A minibinder against peptide deformylase

The target was peptide deformylase from an Actinomycetota bacterium, an enzyme that removes the formyl group from the N-terminal methionine of newly made proteins. The site combined a largely nonpolar patch, loops with accessible backbone, and many acidic side chains.

Target sequence: MAIFPVKFFGDPVLREKSNIVEKISEDVRVLSTNMANTMYDACGIGLAAPQIGILRQVVVIDMDKNNYVVYINPTIVEISKSTEIEDEGCLCVPNISVPVKRAKSVVVKALDLKGRALDIEADDLLARILQHEIDHLNGLTILDRTDDKARKSAIQEFLEPKQQEA

Starting binder, 86 residues: MVSEEKREEARRFAREMFRKYQERKREKGRSLLPEELVEKLEERLADNMIMVLENPEKLERYPPLQIVLGPYDKEILEKIRRILRR

The two are predicted to dock like this:
Amino acid sequence: MAIFPVKFFGDPVLREKSNIVEKISEDVRVLSTNMANTMYDACGIGLAAPQIGILRQVVVIDMDKNNYVVYINPTIVEISKSTEIEDEGCLCVPNISVPVKRAKSVVVKALDLKGRALDIEADDLLARILQHEIDHLNGLTILDRTDDKARKSAIQEFLEPKQQEA
Amino acid sequence: MVSEEKREEARRFAREMFRKYQERKREKGRSLLPEELVEKLEERLADNMIMVLENPEKLERYPPLQIVLGPYDKEILEKIRRILRR
Repeated sequence: MAIFPVKFFGDPVLREKSNIVEKISEDVRVLSTNMANTMYDACGIGLAAPQIGILRQVVVIDMDKNNYVVYINPTIVEISKSTEIEDEGCLCVPNISVPVKRAKSVVVKALDLKGRALDIEADDLLARILQHEIDHLNGLTILDRTDDKARKSAIQEFLEPKQQEA
Repeated sequence: MVSEEKREEARRFAREMFRKYQERKREKGRSLLPEELVEKLEERLADNMIMVLENPEKLERYPPLQIVLGPYDKEILEKIRRILRR
């Protein structure tokens, strides 16, 4: 079991596109386990590999109780026209929450750890989490998805010294 | 080593937080999370709070369930701090 440091906003790795997983081998299984352990240690609900400095298209999500799911090479192939704005936080931008517009439903194609095709028709919270995590694979964060005013305020707040009292 | 009383306090607080979360969604006319999912997320929040109570150094880095409860981070952190002071 390995816990990896979560990368924070400003780290160049978070701006990079992640590489497609060509072959699902033992290193991908180990990566997925370490990602899940890191997600749980960080009290998160989802994690993408670039958030721990690894540029591979691997995402883990647990919307249950200690029962994570692995998504390899996930691609959004359909998005709903209907959208909803909700506040989102991110492990990479601790203590920051911004409004983010997402499609209310998506269809995602991916592979599982056995290389079997997944065809996920996601709505509501799972759709939001999948869009959030897939953004990381494309070098995007919630700061790229929110409005200009919220982005500027959030970046200013994130960069302020932690010891400053109100 | 966290007492059962503190664990139960975390569980009660988690239930209250998701009640507030769903009420705010209702007030804004947004889709509510299904009750079965809410129950699972409540357990996740309580377990996360207990983990932070057992490992207070985590308080600086990882507010629980940040994607979902980001707007409530300050309230959750303050509750954890109050439990730790006792």

In the starting model, the binder's fourth helix placed Ile67 against target Ile45 and His132, while binder Leu65 and Gln66 paired their backbones with target Cys43 and Gly89. Salt bridges joined binder Lys25 and Arg30 to target Glu86, and binder Lys40, Arg44 and Lys58 to target Asp64, Asp62 and Asp41, respectively.

All structures and outcomes here came from computation, with no assay behind them. Each variant was built on the best design so far, called the working design, and its swaps were carried forward only if it improved on that design.

1. Arg44Glu + Gln66Glu was predicted to leave the binder holding the target far less tightly. Binder Arg44, in the second helix, had formed a salt bridge with target Asp62 and hydrogen bonds to nearby backbone, while binder Gln66 had rested on target Gly89. The variant could not be placed reliably. Added negative charge plausibly repelled the acidic site, though neither swap was tested alone.

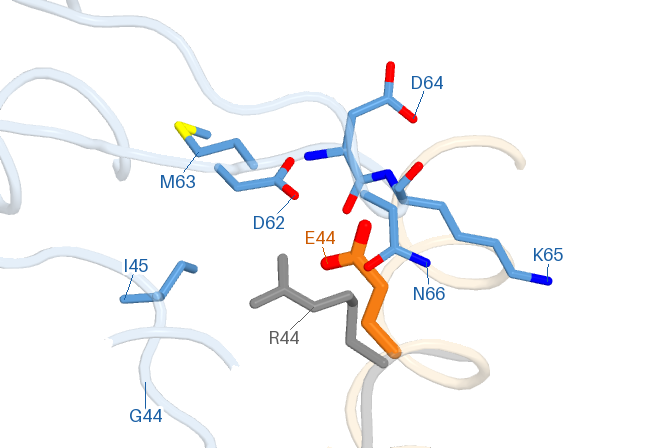
Arg44Glu laid onto the earlier design's pose near target Gly44, Asp62 and Asp64, with the old side chain gray, the new one orange and target residues blue. Dashes in these pictures mark polar contacts in a single prediction; only those that persist from model to model count as bonds in the text.

2. According to the prediction, the Leu41His + Pro71Asp variant bound far worse than the working design. Binder Leu41, in the second helix, had grazed target Ile45 and Leu125, and binder Pro71, in the fourth, had lain against target Asp87. No dependable pose emerged. A polar ring beside nonpolar residues or one aspartate facing another could each have been responsible.

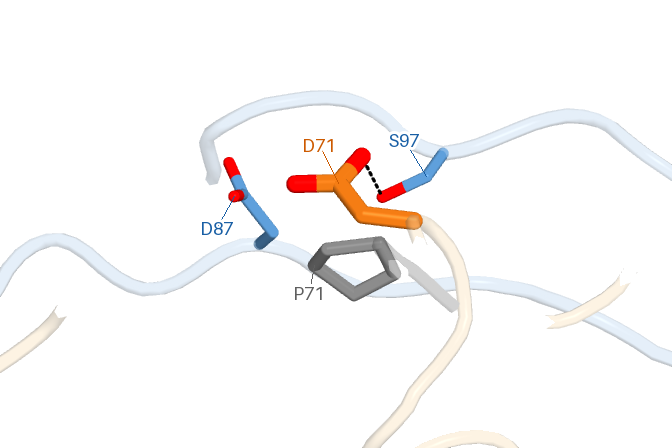
Pro71Asp with target Asp87 and Ser97.

3. Glu43Met + Pro63Asp came out as likely looser than the working design in the model. Binder Met43 kept only a faint contact with target Lys65, where the glutamate had made a salt bridge. In the loop before the fourth helix, binder Asp63 gained contact with target Pro94 and a hydrogen bond to the Asn95 backbone. These gains apparently did not repay the loss of the charge pair or of proline's rigidity.

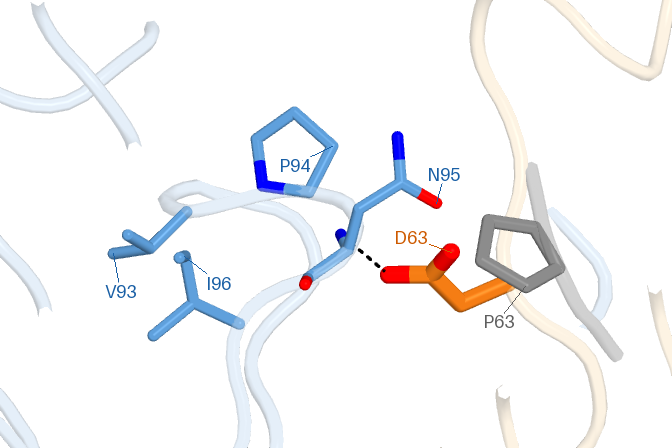
Pro63Asp with target Pro94 and Asn95.

4. With Asn48Asp + Pro63Thr, the modelled association seemed to improve, and both swaps were kept. Binder Asp48, in the second helix, sat against target Cys43 as the asparagine had. Binder Thr63 hydrogen-bonded to target Asn95, which proline had only brushed. Elsewhere, binder Arg30 gained a salt bridge to target Glu84, while binder Lys25 lost its bridge to target Glu86. The small polar threonine may have helped, but the credit could not be divided.

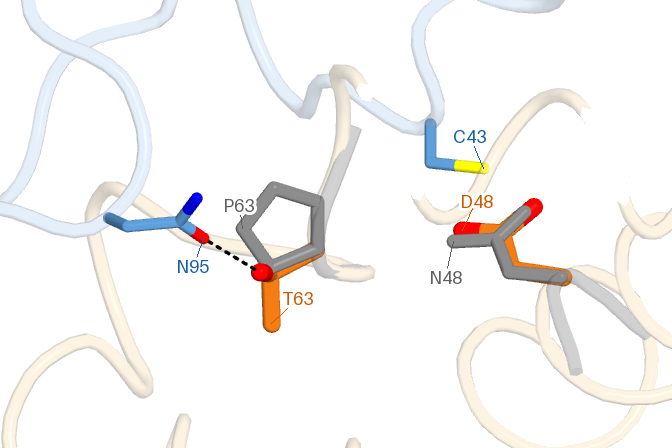
Pro63Thr and Asn48Asp with target Asn95 and Cys43.

5. Grafting Asp48Glu onto the working design loosened its predicted grip. The glutamate still met target Cys43, but binder Tyr62 moved from target Ala42 to Cys43, and binder Thr63 lost its hydrogen bond to target Asn95. Since the charge was unchanged, the extra methylene probably mattered, perhaps by disturbing the binder's neighboring loop.

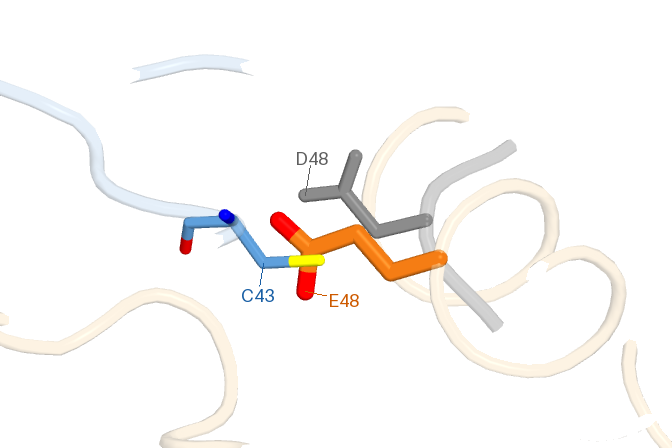
Asp48Glu with target Cys43.

6. For the Lys58Asn variant, the computed affinity declined. From the third helix, binder Lys58 had made a salt bridge to target Asp41 and a hydrogen bond to its backbone. The shorter, neutral asparagine offered only a hydrogen bond. Binder Arg61 picked up a bridge to the same aspartate without rescuing the result, which suggested that a long, positive side chain mattered at position 58 itself.

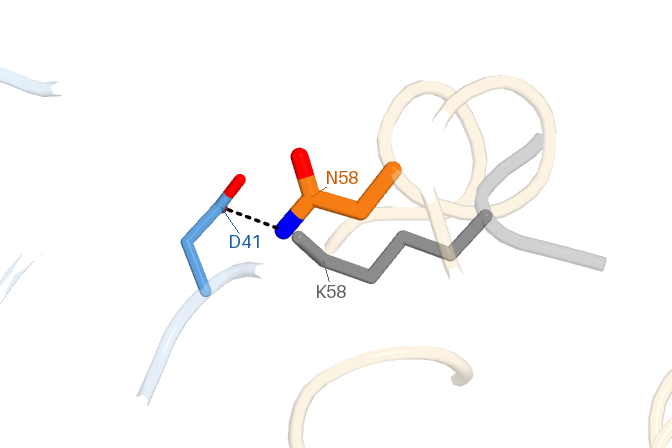
Lys58Asn with target Asp41.

7. Lys25Phe + Lys40Met was predicted to leave the binder much less tightly bound. Binder Lys25, in the first helix, had been only marginally in contact with target Glu84 and Glu86, whereas binder Lys40, in the second, had been salt-bridged to target Asp64. The model gave no trustworthy placement. Removing positive charge opposite these acids was a plausible cause, with each swap's share unknown.

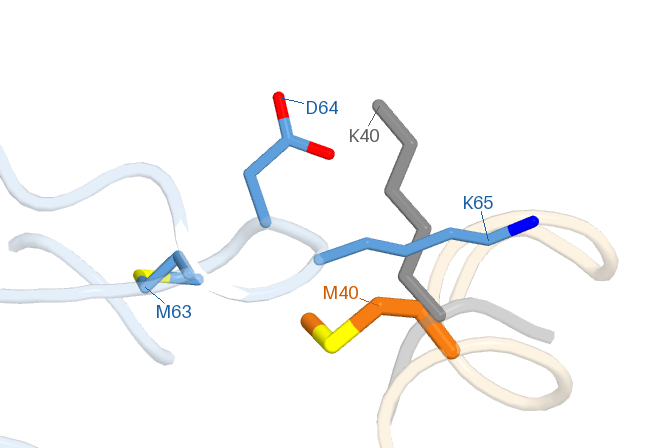
Lys40Met with target Met63, Asp64 and Lys65.

8. According to the prediction, Leu33Pro + Lys58Ala bound far worse than the working design. Binder Leu33, in the loop after the first helix, had rested on target Leu125, and binder Lys58 had paired with target Asp41. Neither replacement kept a stable contact. The loss at position 58 echoed variant 6, and giving up a nonpolar contact or constraining the loop with proline may have deepened it.

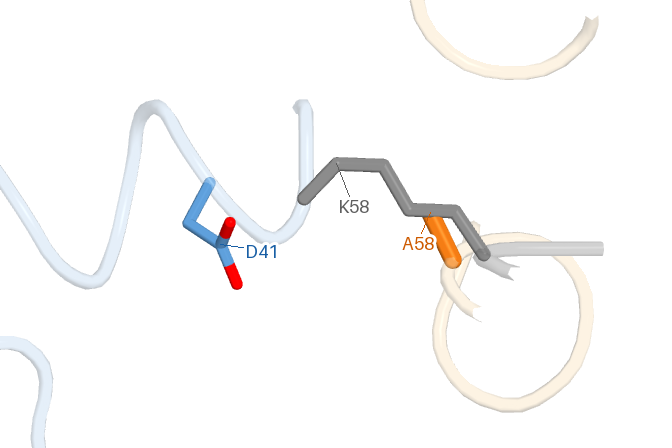
Lys58Ala with target Asp41.

9. Asp47Glu + Gln66Asn came out about level with the working design in predicted binding and was not kept. Binder Glu47 preserved the aspartate's salt bridge to target Lys65. Binder Asn66 retained the backbone pairing with target Gly89, but traded glutamine's hydrogen bonds to the target backbone at Val93 and Ile96 for others at Ile45, Gly46 and Cys90. The shorter amide appeared to find adequate alternative partners.

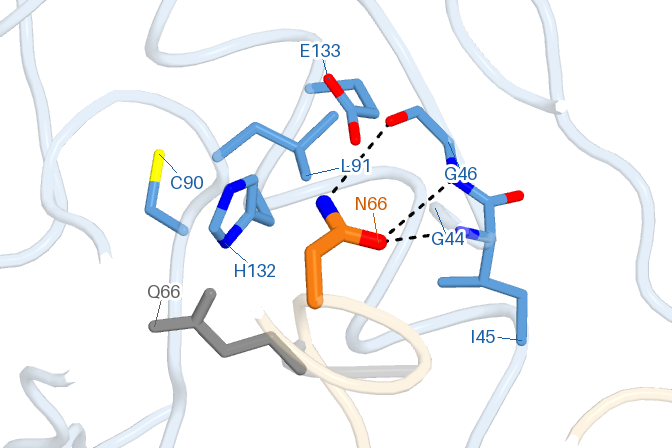
Gln66Asn with target Gly44, Ile45, Gly46, Cys90 and Leu91.

10. With Arg30Leu, the computed association seemed to strengthen, and the swap was carried forward. Binder Arg30, in the loop after the first helix, had salt-bridged target Glu84 and Glu86. Leucine gave up those bridges but still lay against the glutamates. Meanwhile, binder Lys25 regained its bridge to target Glu86, and binder Tyr21 and Ser31 hydrogen-bonded to target Glu86 and Glu84, respectively. A compact side chain may have given these neighbors better access to the acids.

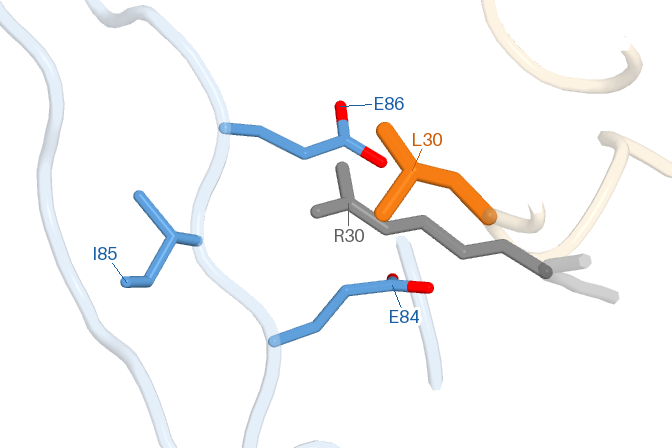
Arg30Leu with target Glu84, Ile85 and Glu86.

11. Adding Val52Glu + Gly70Tyr to the working design greatly loosened its predicted grip. Binder Val52 had only skimmed target Cys43, as binder Gly70 had target Ser97, and the variant yielded no reliable pose. Such light contacts did not explain the drop, although there may have been little room for a charge or a large ring.

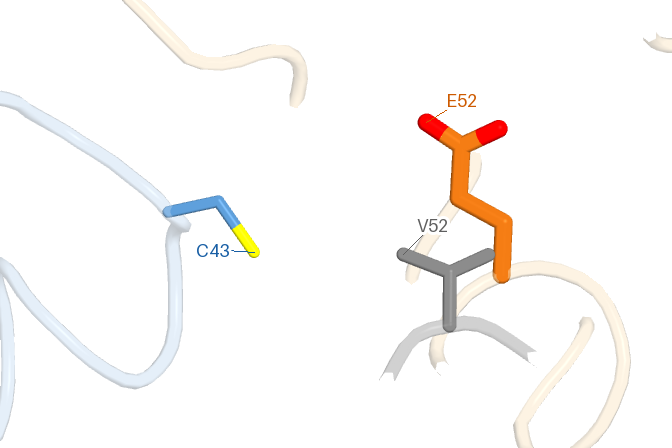
Val52Glu with target Cys43.

12. For Lys40His + Met51Arg, the expected affinity fell. Binder His40 scarcely reached target Asp64, and the lysine's salt bridge was gone. Farther along the second helix, binder Arg51 hydrogen-bonded to the backbone of target Tyr40, replacing methionine's contact with target Asp41. Histidine, shorter and mostly neutral, was a plausible cause, consistent with variant 7 but again not isolated.

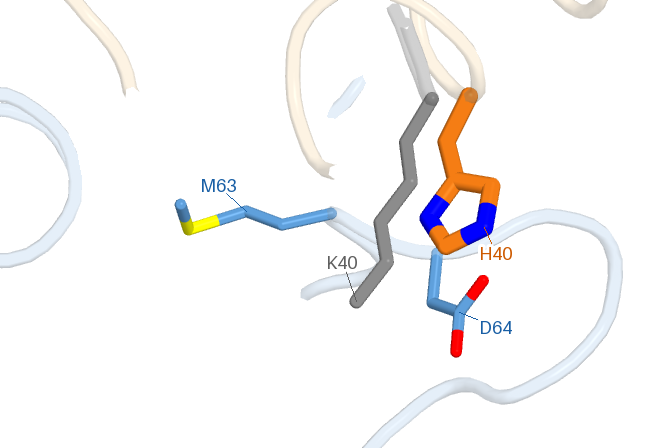
Lys40His with target Met63 and Asp64.

13. Gln66His + Pro71Leu probably left the binder less tightly bound, going by the model. Binder His66 lay against target Gly89, Cys90 and Leu91 but lacked the hydrogen bonds that Gln66 had made to that loop's backbone. Binder Leu71 stayed on target Asp87 and added a backbone hydrogen bond to target Ser97. The contacts pointed toward position 66, where a ring may have substituted poorly for an amide.

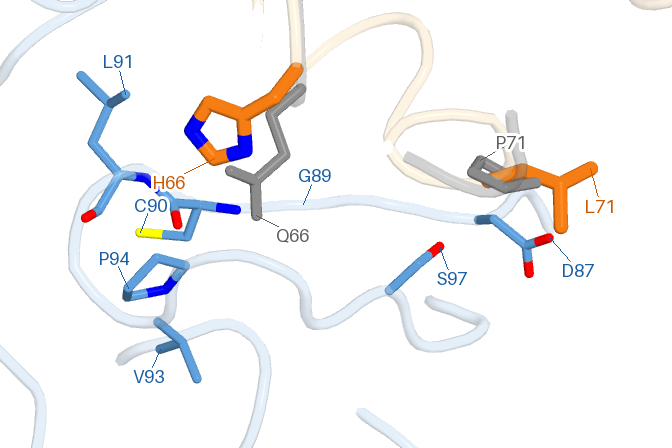
Gln66His and Pro71Leu with target Asp87, Gly89, Cys90, Leu91 and Ser97.

14. With Leu30Ile + Asp73Gln, the predicted association seemed to hold, and the working design stayed as it was. Binder Ile30 covered target Glu84 and Glu86 much as leucine had. In the fourth helix, binder Gln73 hydrogen-bonded to target Asn95, which the aspartate had hardly reached. That gain may have been offset by losses elsewhere, including the bond from binder Tyr21 to target Glu86.

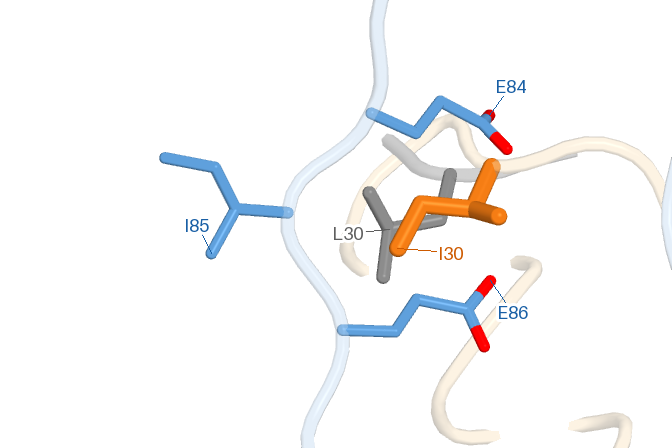
Leu30Ile with target Glu84, Ile85 and Glu86.

15. Grafting Tyr62Phe + Asp73Lys onto the working design improved its modelled grip, and both swaps were kept. Without its hydroxyl, the binder's ring at 62 shifted from target Ala42 to Cys43, and binder Thr63 paired its backbone with target Ala42 and met target Leu91. Binder Lys73 turned a glancing contact with target Asn95 into a hydrogen bond. A better-seated loop, a charge better matched to the acidic target, or both could have contributed.

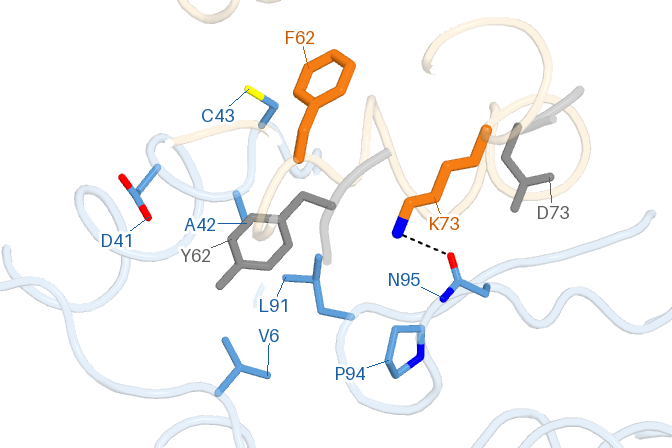
Tyr62Phe and Asp73Lys with target Ala42, Cys43, Leu91 and Asn95.

16. For the Ile67Tyr variant, the predicted affinity dropped sharply. Binder Ile67 had nestled among target Ile45, Glu88, Ile129 and His132. Tyrosine kept most of these contacts and added a hydrogen bond to target Glu133, but binder Thr63 lost its backbone pairing and binder Gln66 its packing against target Gly89 and Cys90. The larger ring probably displaced the adjoining segment.

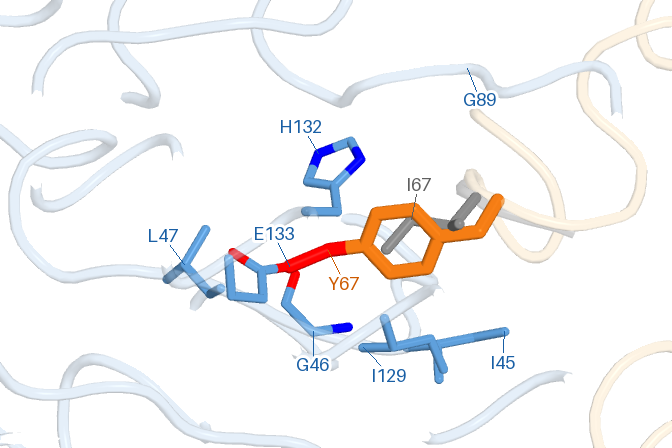
Ile67Tyr with target Ile45, Ile129, His132 and Glu133.

17. Glu42Ala + Met51Lys was expected to leave the binder about as tightly bound, and was not adopted. Binder position 42 had no lasting target contact with either side chain. Binder Met51 by then only grazed target Tyr40 and Cys43, and its replacement only grazed target Asn66. Both positions appeared peripheral in this design.

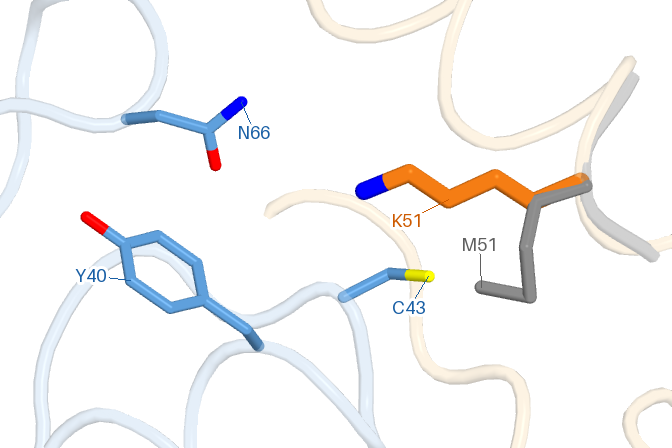
Met51Lys with target Tyr40, Cys43 and Asn66.

18. According to the prediction, the Leu30Phe variant bound far worse than the working design. Phenylalanine kept leucine's contact with target Glu84 but not with Glu86. Binder Lys25 lost its salt bridge to target Glu86, and binder Ser31 its hydrogen bonds to target Glu84. The bulky ring seemed to obstruct the neighboring polar contacts that leucine and isoleucine had allowed.

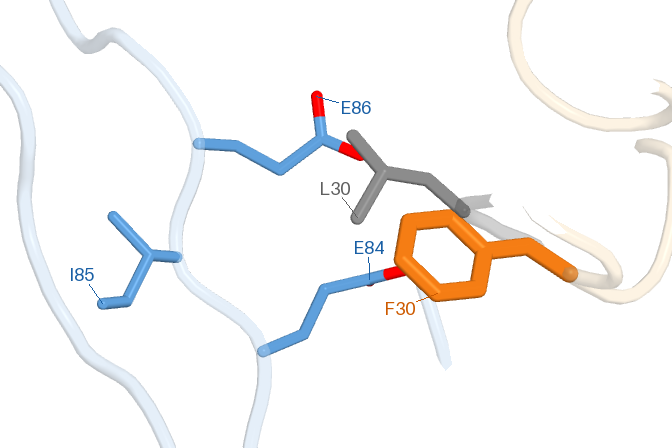
Leu30Phe with target Glu84, Ile85 and Glu86.

The best design overall was variant 15, carrying Arg30Leu + Asn48Asp + Tyr62Phe + Pro63Thr + Asp73Lys. It was predicted to bind far better than the starting binder, with a confidently modelled interface.

Final binder: MVSEEKREEARRFAREMFRKYQERKREKGLSLLPEELVEKLEERLADDMIMVLENPEKLERFTPLQIVLGPYKKEILEKIRRILRR

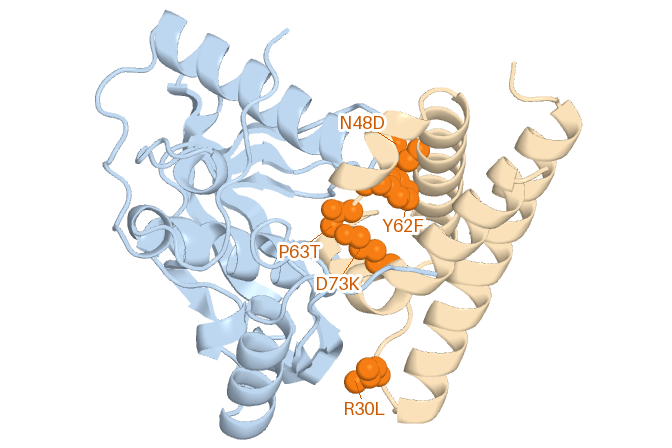
The whole final complex, with the target pale blue, the binder pale orange and the side chains that differ from the start as orange spheres.

The predictions favored a close fit along binder residues 62 to 68, with backbone hydrogen bonds from positions 63, 65 and 66 to target Ala42, Cys43 and Gly89. Binder position 67 preferred isoleucine to tyrosine against target Ile45, Ile129 and His132, and an amide appeared to suit binder position 66. Binder Asp48 with Thr63, and Phe62 with Lys73, helped as pairs, so their individual contributions remained open.

Around that segment, the predictions favored lysine at binder position 58 opposite target Asp41. Paired swaps also suggested keeping binder Lys40 and Arg44 near target Asp64 and Asp62, and binder Leu33 and Leu41 near target Leu125. Binder position 30 did best with a medium aliphatic side chain even though it faced glutamates, leaving the polar contacts to binder Lys25 and Ser31. The changes to avoid were aromatic bulk at binder positions 30 and 67, a longer acid at 48 and, less certainly, new acids facing the target's own. An added hydrogen bond was no guarantee of better predicted binding when neighboring contacts were lost with it.